The target is a Dps family protein from Bdellovibrio, a relative of the ferritins. Its site is an almost entirely helical surface, where hydrophobic side chains and a histidine lie next to several acidic residues.

Target sequence: MQTSFNNSFDKTVQTLSRTLSEEYVLMLKTQNFHWNIEGPLFFSMHSLLGHQYKSLGEKVDSIAETIRAYGSKAPGSFRDFLKTALIDEAPADPITPHQMIEILNKDHLALATRIKEHREEAEKNGDVHAIVIYEDLISFHEKASWMIRSHRA

The binder is an 82-residue miniprotein that meets this site with its second and third helices.

Starting binder sequence: DDDDDEEDARVAREIEEIAGAARDFIRAYAAMDPGDEEERRRLLRRLAEIARYILQVSKRANDEQKAILWEIFRILFVAQNQ

Folding the sequences together gives this model.
């Protein structure tokens, strides 16, 4: 007996793997800015970004565990992450706290948008485990975006 | 630390609830009439509830407890897709 598992879930694993790669790129970028933030917003941004990159680590782990539940190997190299991620790494040159805010806000919103599309596809396919992961990620990114952009003042 | 012990005890109780709910789901899903589409939708909504609860609890779980939670998560996936 061949189940629908192979056909439908191959796409889900592909989108979960891209999502994992993007979250990992965002995690390192967030950690980078946590290390390097200076100026009047230091206390609030250092603390916020510290909390957020640690939360992203839990999300990355949850996505990887989900891929494993689907029976597939999770991607686990920087080379693989950068090959599939649609967001950029942190700029090499120094950037201002305002630029950090705008970069991270843009990334969270872009990821939330893509993950909403992935959730819609997962719903059509009855991928309950993927739906649950995507909902958690969407909620995280929308809250993270709000908290980051509130520092624009 | 007493606060850490209380949190570990709360998580342990939540894991027991999750395990019970997972067992009930597995039993019900295996016994379900394959043609009963309404019951299937009801059970899959219940599965989503259990999976959400696993994610919620895993954020507060220690490493041993996380391993248990992710094993339940995997078992549920297998049960749905056999």
């Amino acid at each position: 007996m061949q189940t629908s598992f192979n056909n439908s879930f191959d796409k889900t694993v592909q989108t979960l793997s891209r999502t994992l790669s993007e979250e990992y790129v965002l995690m390192l970028k967030t950690q980078n800015f946590h290390w390097n933030i200076e100026g009047p917003l230091f206390f609030s941004m250092h603390s916020l970004l510290g909390h957020q990159y640690k939360s992203l680590g839990e999300k990355v782990d949850s996505i990887a565990e989900t891929i494993r539940a689907y029976g597939s190997k999770a991607p686990g190299s920087f080379r693989d992450f950068l090959k599939t991620a649609l967001i950029d790494e942190a700029p090499a040159d120094p950037i201002t706290p305002h630029q950090m805010i705008e970069i991270l806000n843009k990334d969270h919103l872009a990821l939330a948008t893509r993950i909403k599309e992935h959730r819609e596809e997962a719903e059509k396919n009855g991928d309950v485990h993927a739906i649950v992961i995507y909902e958690d990620l969407i909620s995280f990114h929308e809250k993270a975006s709000w908290m980051i952009r509130s520092h624009r003042a | 630390d007493d606060d850490d012990d209380e949190e570990d005890a709360r998580v342990a109780r939540e894991i027991e609830e999750i395990a019970g709910a997972a067992r009930d789901f597995i039993r019900a899903y295996a016994a379900m009439d394959p043609g009963d589409e309404e019951e299937r939708r009801r059970l899959l909504r219940r599965l989503a509830e259990i999976a959400r609860y696993i994610l919620q609890v895993s954020k507060r779980a220690n490493d041993e407890q996380k391993a248990i939670l992710w094993e339940i998560f995997r078992i549920l996936f297998v049960a749905q897709n056999q």

All structures here are predicted, and every statement about binding is computed from them rather than measured. Each candidate is made from the best design so far, the incumbent, and compared with it.

The first candidate carries Phe73Trp, in helix 3, and is predicted to bind more tightly. The phenylalanine rests against the target's Thr66, Ala69 and His129, with its backbone hydrogen-bonded to that histidine. Tryptophan keeps all of this except Ala69, reaches the target's Ile133 and forms a hydrogen bond to Thr66. A larger ring with its own NH donor probably suits this partly polar patch, enough to offset a lost bond between the backbone of binder Phe77 and His129. This design becomes the incumbent.

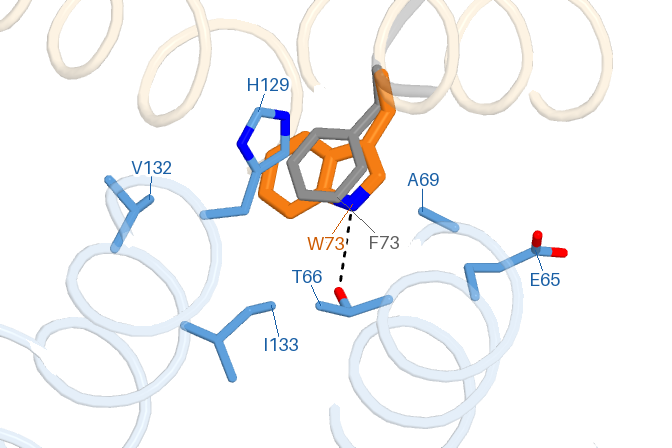
Phe73Trp, with the old side chain in gray, the new one in orange, and target residues including Thr66, His129 and Ile133 in blue. Each close-up shows one of several predicted models, with close polar atoms joined by dashes; the description keeps to bonds found in a majority of the models.

Met32Ala leaves predicted binding about where it was. The position is in a binder loop, and neither side chain makes a lasting contact with the target. Methionine stays.

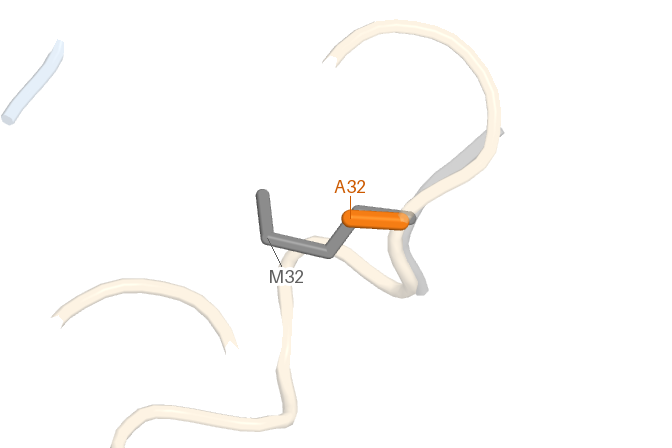
Met32Ala, with no target residue near enough to be drawn.

With Arg52Ala+Leu76Phe, the modelled interaction gets much weaker. In the incumbent, Arg52 of helix 2 lies against the target's Val132 and forms a salt bridge with Glu135, while Leu76 of helix 3 only grazes the target's His129. The candidate cannot be placed reliably on the target, so there are no new contacts to read. Losing the salt bridge could be responsible, as could crowding by the new ring. Both replacements are dropped.

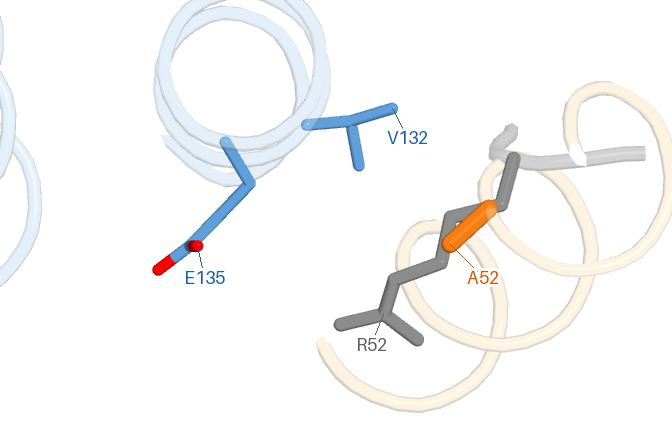
Arg52Ala beside the target's Val132 and Glu135.

Ala51Leu+Lys59Tyr, both in helix 2, is predicted to strengthen binding. Alanine touches only the target's Val132, whereas leucine extends to Val128 and His129 too. The binder's Lys59 sits near a like charge, the target's own Lys59. Tyrosine removes that pairing, lies along the target's Glu58, Lys59 and Asp136, and hydrogen-bonds to Lys59 and Asp136.

Nearby, binder Gln56 gains a hydrogen bond to Asp136 and Phe77 recovers its backbone bond to His129, while binder Leu47 and Leu55 lose touch with His129 and Val132, respectively. Fuller hydrophobic packing and relief of charge repulsion are both plausible causes, and neither replacement is tested alone. The pair joins Trp73 in the incumbent.

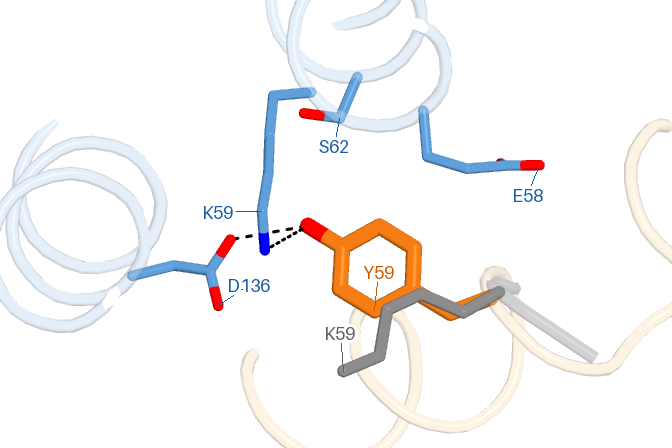
Lys59Tyr among the target's Glu58, Lys59, Ser62 and Asp136.

Ala48Thr+Leu55Gly is computed to be strongly unfavorable. In helix 2, Ala48 merely brushes the target's Val128 and Val132, but Leu55 is seated against its Ile133 and Asp136. The prediction offers no trustworthy arrangement for the new complex. Glycine removes the leucine's packing and tends to destabilize helices, which makes it the likelier cause, although the threonine may contribute. The incumbent stands.

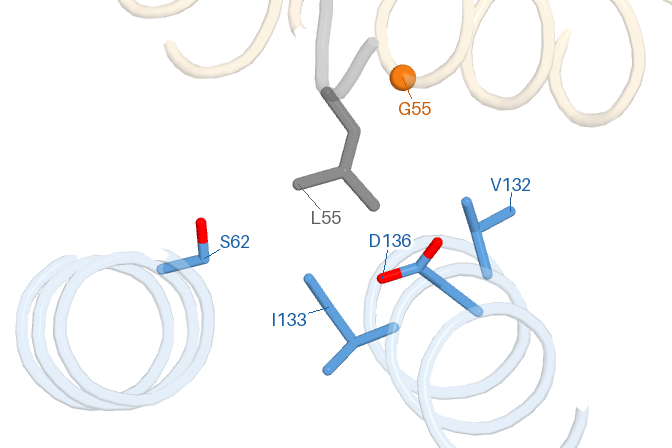
Leu55Gly with the target's Ser62, Val132, Ile133 and Asp136.

Leu44Asn, in helix 2, makes little difference to the modelled interaction. Leucine is only just in reach of the target's Val128, and asparagine settles against it more closely without evident benefit. The replacement is not kept.

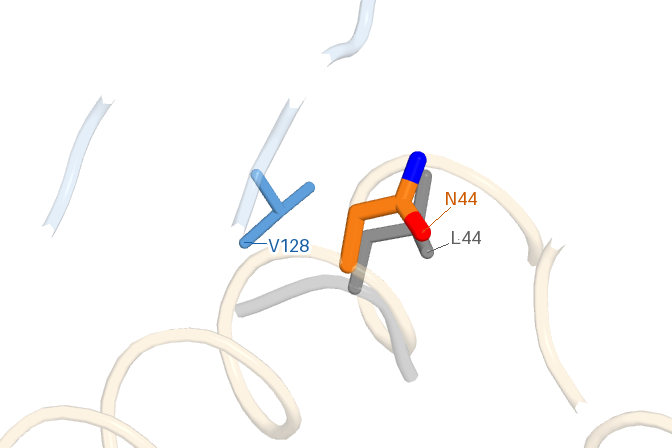
Leu44Asn next to the target's Val128.

At the same position, Leu44Ile is computed to be neutral. Like leucine, isoleucine skims the target's Val128, and elsewhere binder Phe77 picks up a contact with the target's Phe5. Since polar and hydrophobic side chains fare alike, position 44 seems to lie on a tolerant rim of the interface. Leucine remains.

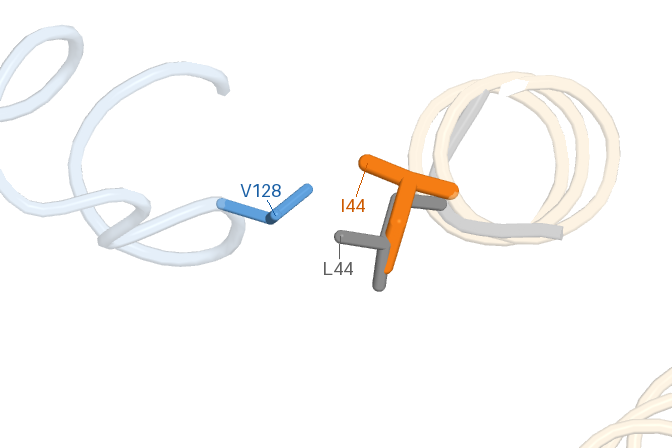
Leu44Ile next to the target's Val128.

The Trp73Glu candidate is predicted to bind far more weakly. Glutamate still hydrogen-bonds to the target's Thr66 and touches Ala69, but the packing against Thr66, His129 and Ile133 disappears, as do the backbone bonds from binder residues 73 and 77 to His129. Binder Trp70 also shifts, leaving the target's Ser62 to meet Arg68 and the backbone of Glu65. A hydrogen bond to Thr66 is apparently not enough. The position seems to need a broad aromatic surface, and a partly buried charge may add a cost of its own. Tryptophan is retained.

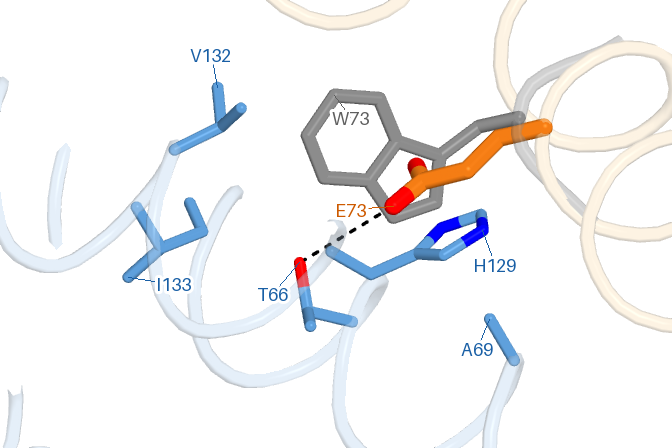
Trp73Glu facing the target's Thr66, Ala69, His129, Val132 and Ile133.

Gln56Arg, in helix 2, is expected neither to help nor to hurt. Glutamine hydrogen-bonds to the target's Asp136, and although arginine could in principle pair with that carboxylate, it finds no stable partner. The glutamine's bond therefore looks dispensable, but the incumbent is unchanged.

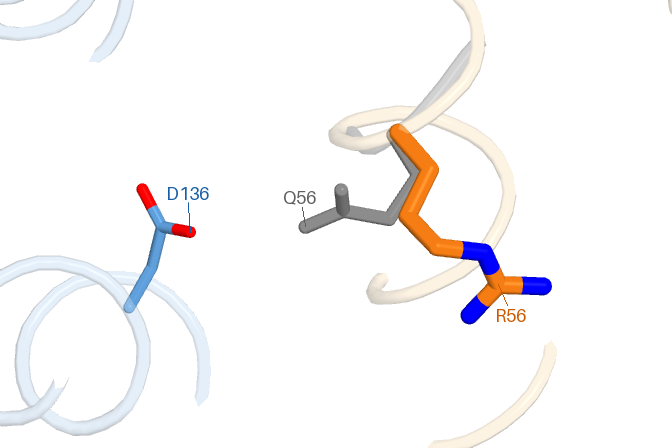
Gln56Arg near the target's Asp136.

Predicted binding holds roughly level with Ala48Leu+Gln80His. Leucine in helix 2 turns a glancing contact with the target's Val128 into proper packing. Near the end of helix 3, histidine gives up the glutamine's hydrogen bond to the backbone of target Gly126 and leans on Val128 instead. Binder Trp73 also gains the target's Val132. These changes may cancel or may each be minor, and neither replacement is adopted.

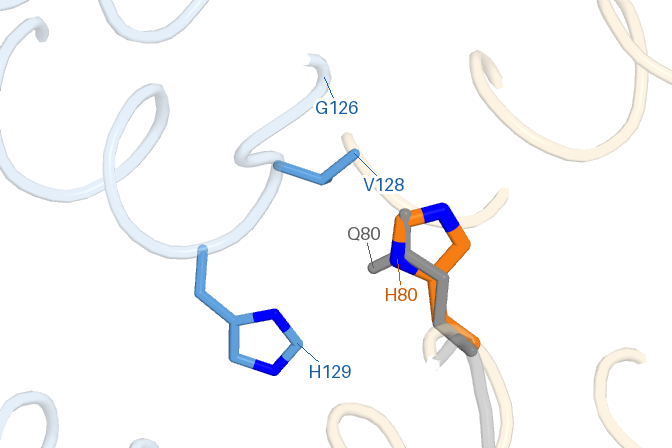
Gln80His with the target's Gly126, Val128 and His129.

Leu47Phe+Leu55Tyr, both in helix 2, is predicted to weaken binding greatly. Each ring touches more of the target than the leucine it replaces: Phe47 adds His129 to Val128, and Tyr55 adds Val132 to Ile133 and Asp136. Their neighbors pay a price, however. Binder Trp73 gains the target's Ala69 but loses its hydrogen bond to Thr66, binder Gln56 loses its bond to Asp136, and binder Tyr59 comes away from Glu58. The extra bulk probably disturbs how the helices sit on the site, so both leucines stay.

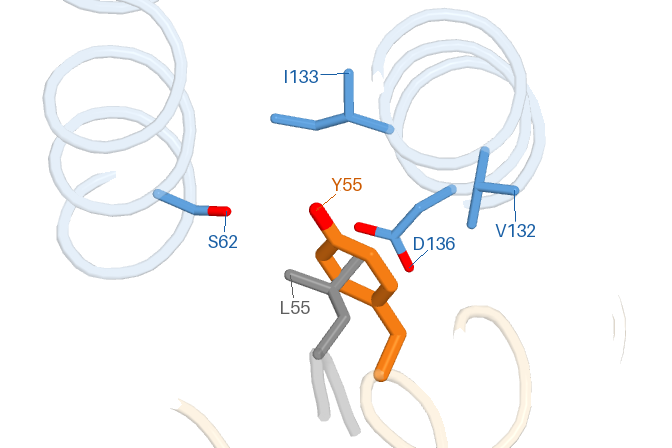
Leu55Tyr against the target's Ser62, Val132, Ile133 and Asp136.

Trp70Asn+Gln80His, both in helix 3, is expected to hurt binding. Tryptophan covers the target's Ser62 and Glu65, while the smaller asparagine contacts only Glu65, albeit with a hydrogen bond. Histidine again forfeits the bond to target Gly126, and this time scarcely reaches Gly126 or Val128. Because His80 also appears in a neutral candidate, suspicion falls on the loss of the tryptophan's surface, though neither candidate isolates a replacement. The pair is discarded.

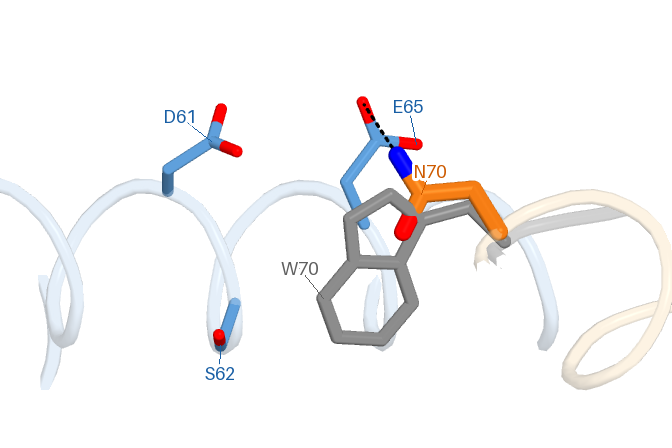
Trp70Asn beside the target's Asp61, Ser62 and Glu65.

With Phe77Gln+Asn81His, in helix 3, the modelled interaction is essentially unchanged. Glutamine preserves the phenylalanine's contacts with the target's Ala69, Tyr70 and His129, including the backbone hydrogen bond, and loses only Phe9. Histidine touches that same target Phe9, as asparagine does. An aromatic ring seems unnecessary at position 77, at least in this pairing. The incumbent carries on.

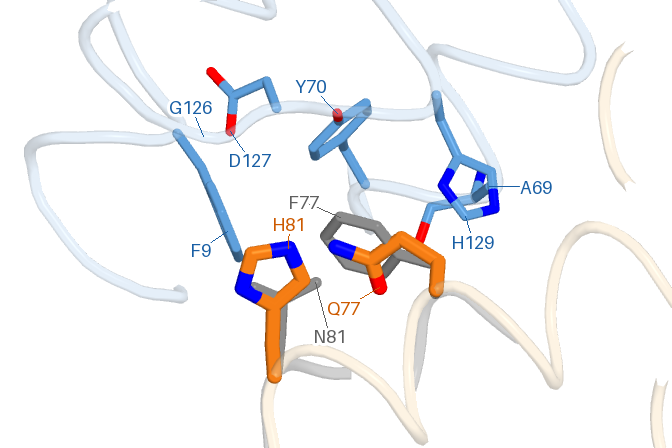
Phe77Gln+Asn81His with target residues including Phe9, Ala69, Tyr70 and His129.

Asn81Met is predicted to bind about as well as the incumbent. Both side chains rest on the target's Phe9, so a more hydrophobic residue at this helix end appears to offer nothing extra. Asparagine is kept.

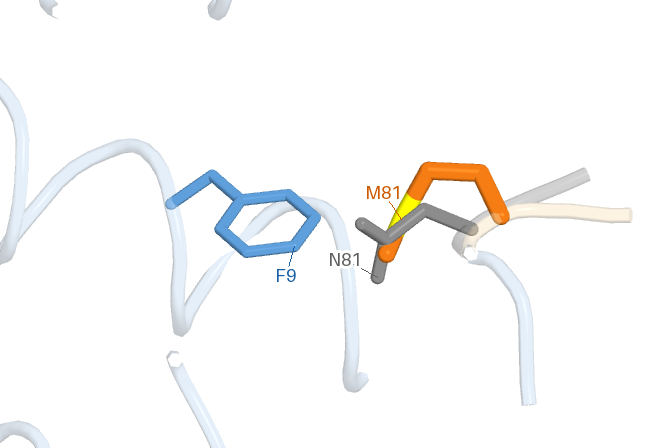
Asn81Met beside the target's Phe9.

Leu47Ile+Leu51Phe, in helix 2, is computed to be highly unfavorable. Isoleucine nearly loses the leucine's contact with the target's Val128, while phenylalanine meets the same Val128, His129 and Val132 as Leu51. Over in helix 3, the hydrogen bond from Trp73 to target Thr66 is gone, along with the backbone bonds from Trp73 and Phe77 to target His129. The larger ring may wedge that helix away, though the branched isoleucine could share the blame. Neither is carried forward.

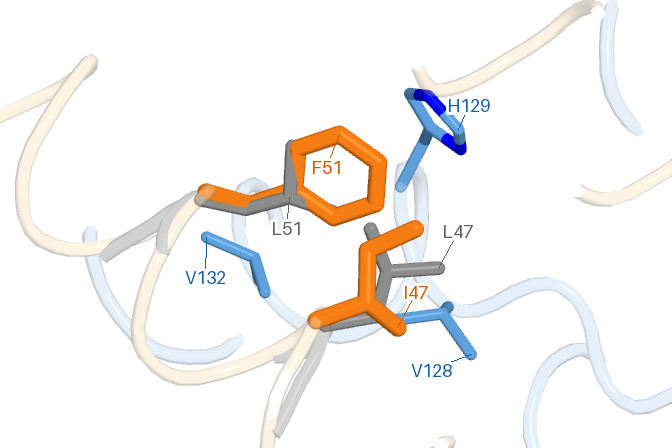
Leu47Ile+Leu51Phe around the target's Val128, His129 and Val132.

Phe77Ile has no appreciable effect on predicted binding. Isoleucine reaches the same target residues, Phe9, Ala69, Tyr70 and His129, but without the backbone hydrogen bond to His129. This suggests that neither the ring nor that particular bond is essential. Phenylalanine stays in place.

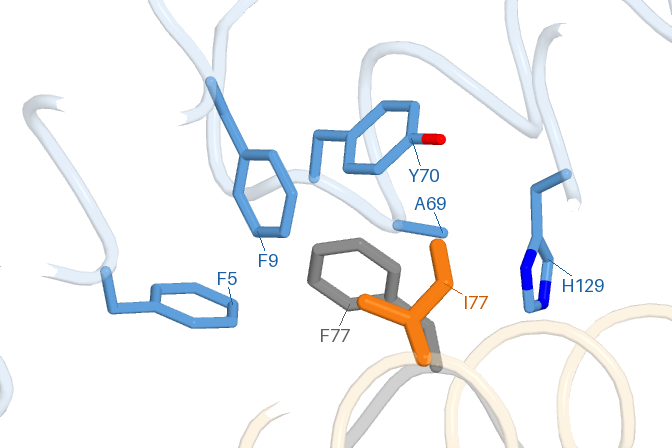
Phe77Ile among the target's Phe5, Phe9, Ala69, Tyr70 and His129.

The best design overall is thus Ala51Leu+Lys59Tyr+Phe73Trp. It is predicted to bind much more tightly than the starting design, and its interface is modelled with confidence.

Final binder sequence: DDDDDEEDARVAREIEEIAGAARDFIRAYAAMDPGDEEERRRLLRRLAEILRYILQVSYRANDEQKAILWEIWRILFVAQNQ

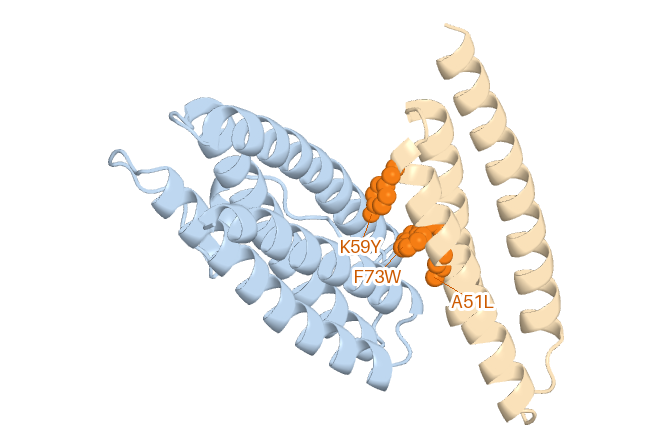
The whole final complex, with the target in pale blue, the binder in pale orange, and the side chains of Ala51Leu+Lys59Tyr+Phe73Trp as orange spheres.

Against this target, the predictions favor a closely fitted hydrophobic center over its Val128, His129, Val132 and Ile133. The clearest preference is at binder position 73, where tryptophan combines broad packing with a hydrogen bond to target Thr66. Helix 2 does best with leucines at 47, 51 and 55 and a tyrosine at 59, which can hydrogen-bond to both the target's Lys59 and its Asp136. Binder Trp70, lying over target Ser62 and Glu65, and binder Arg52, paired with target Glu135, also look worth keeping. Apart from position 73, these preferences are inferred from paired replacements. The salt bridge from binder Lys66 to target Glu58 persists but is untested.

Binder positions 32, 44, 56, 77 and 81 accept the alternatives tried with little predicted change. The predictions argue against glutamate at 73 and, with less certainty about the individual culprit, against a positive charge at 59, stripping back the side chains at 52, 55 or 70, or putting aromatic rings in place of the central leucines. Added contacts alone are a poor guide here, because a larger side chain can touch more of the target while its neighbors lose their hydrogen bonds.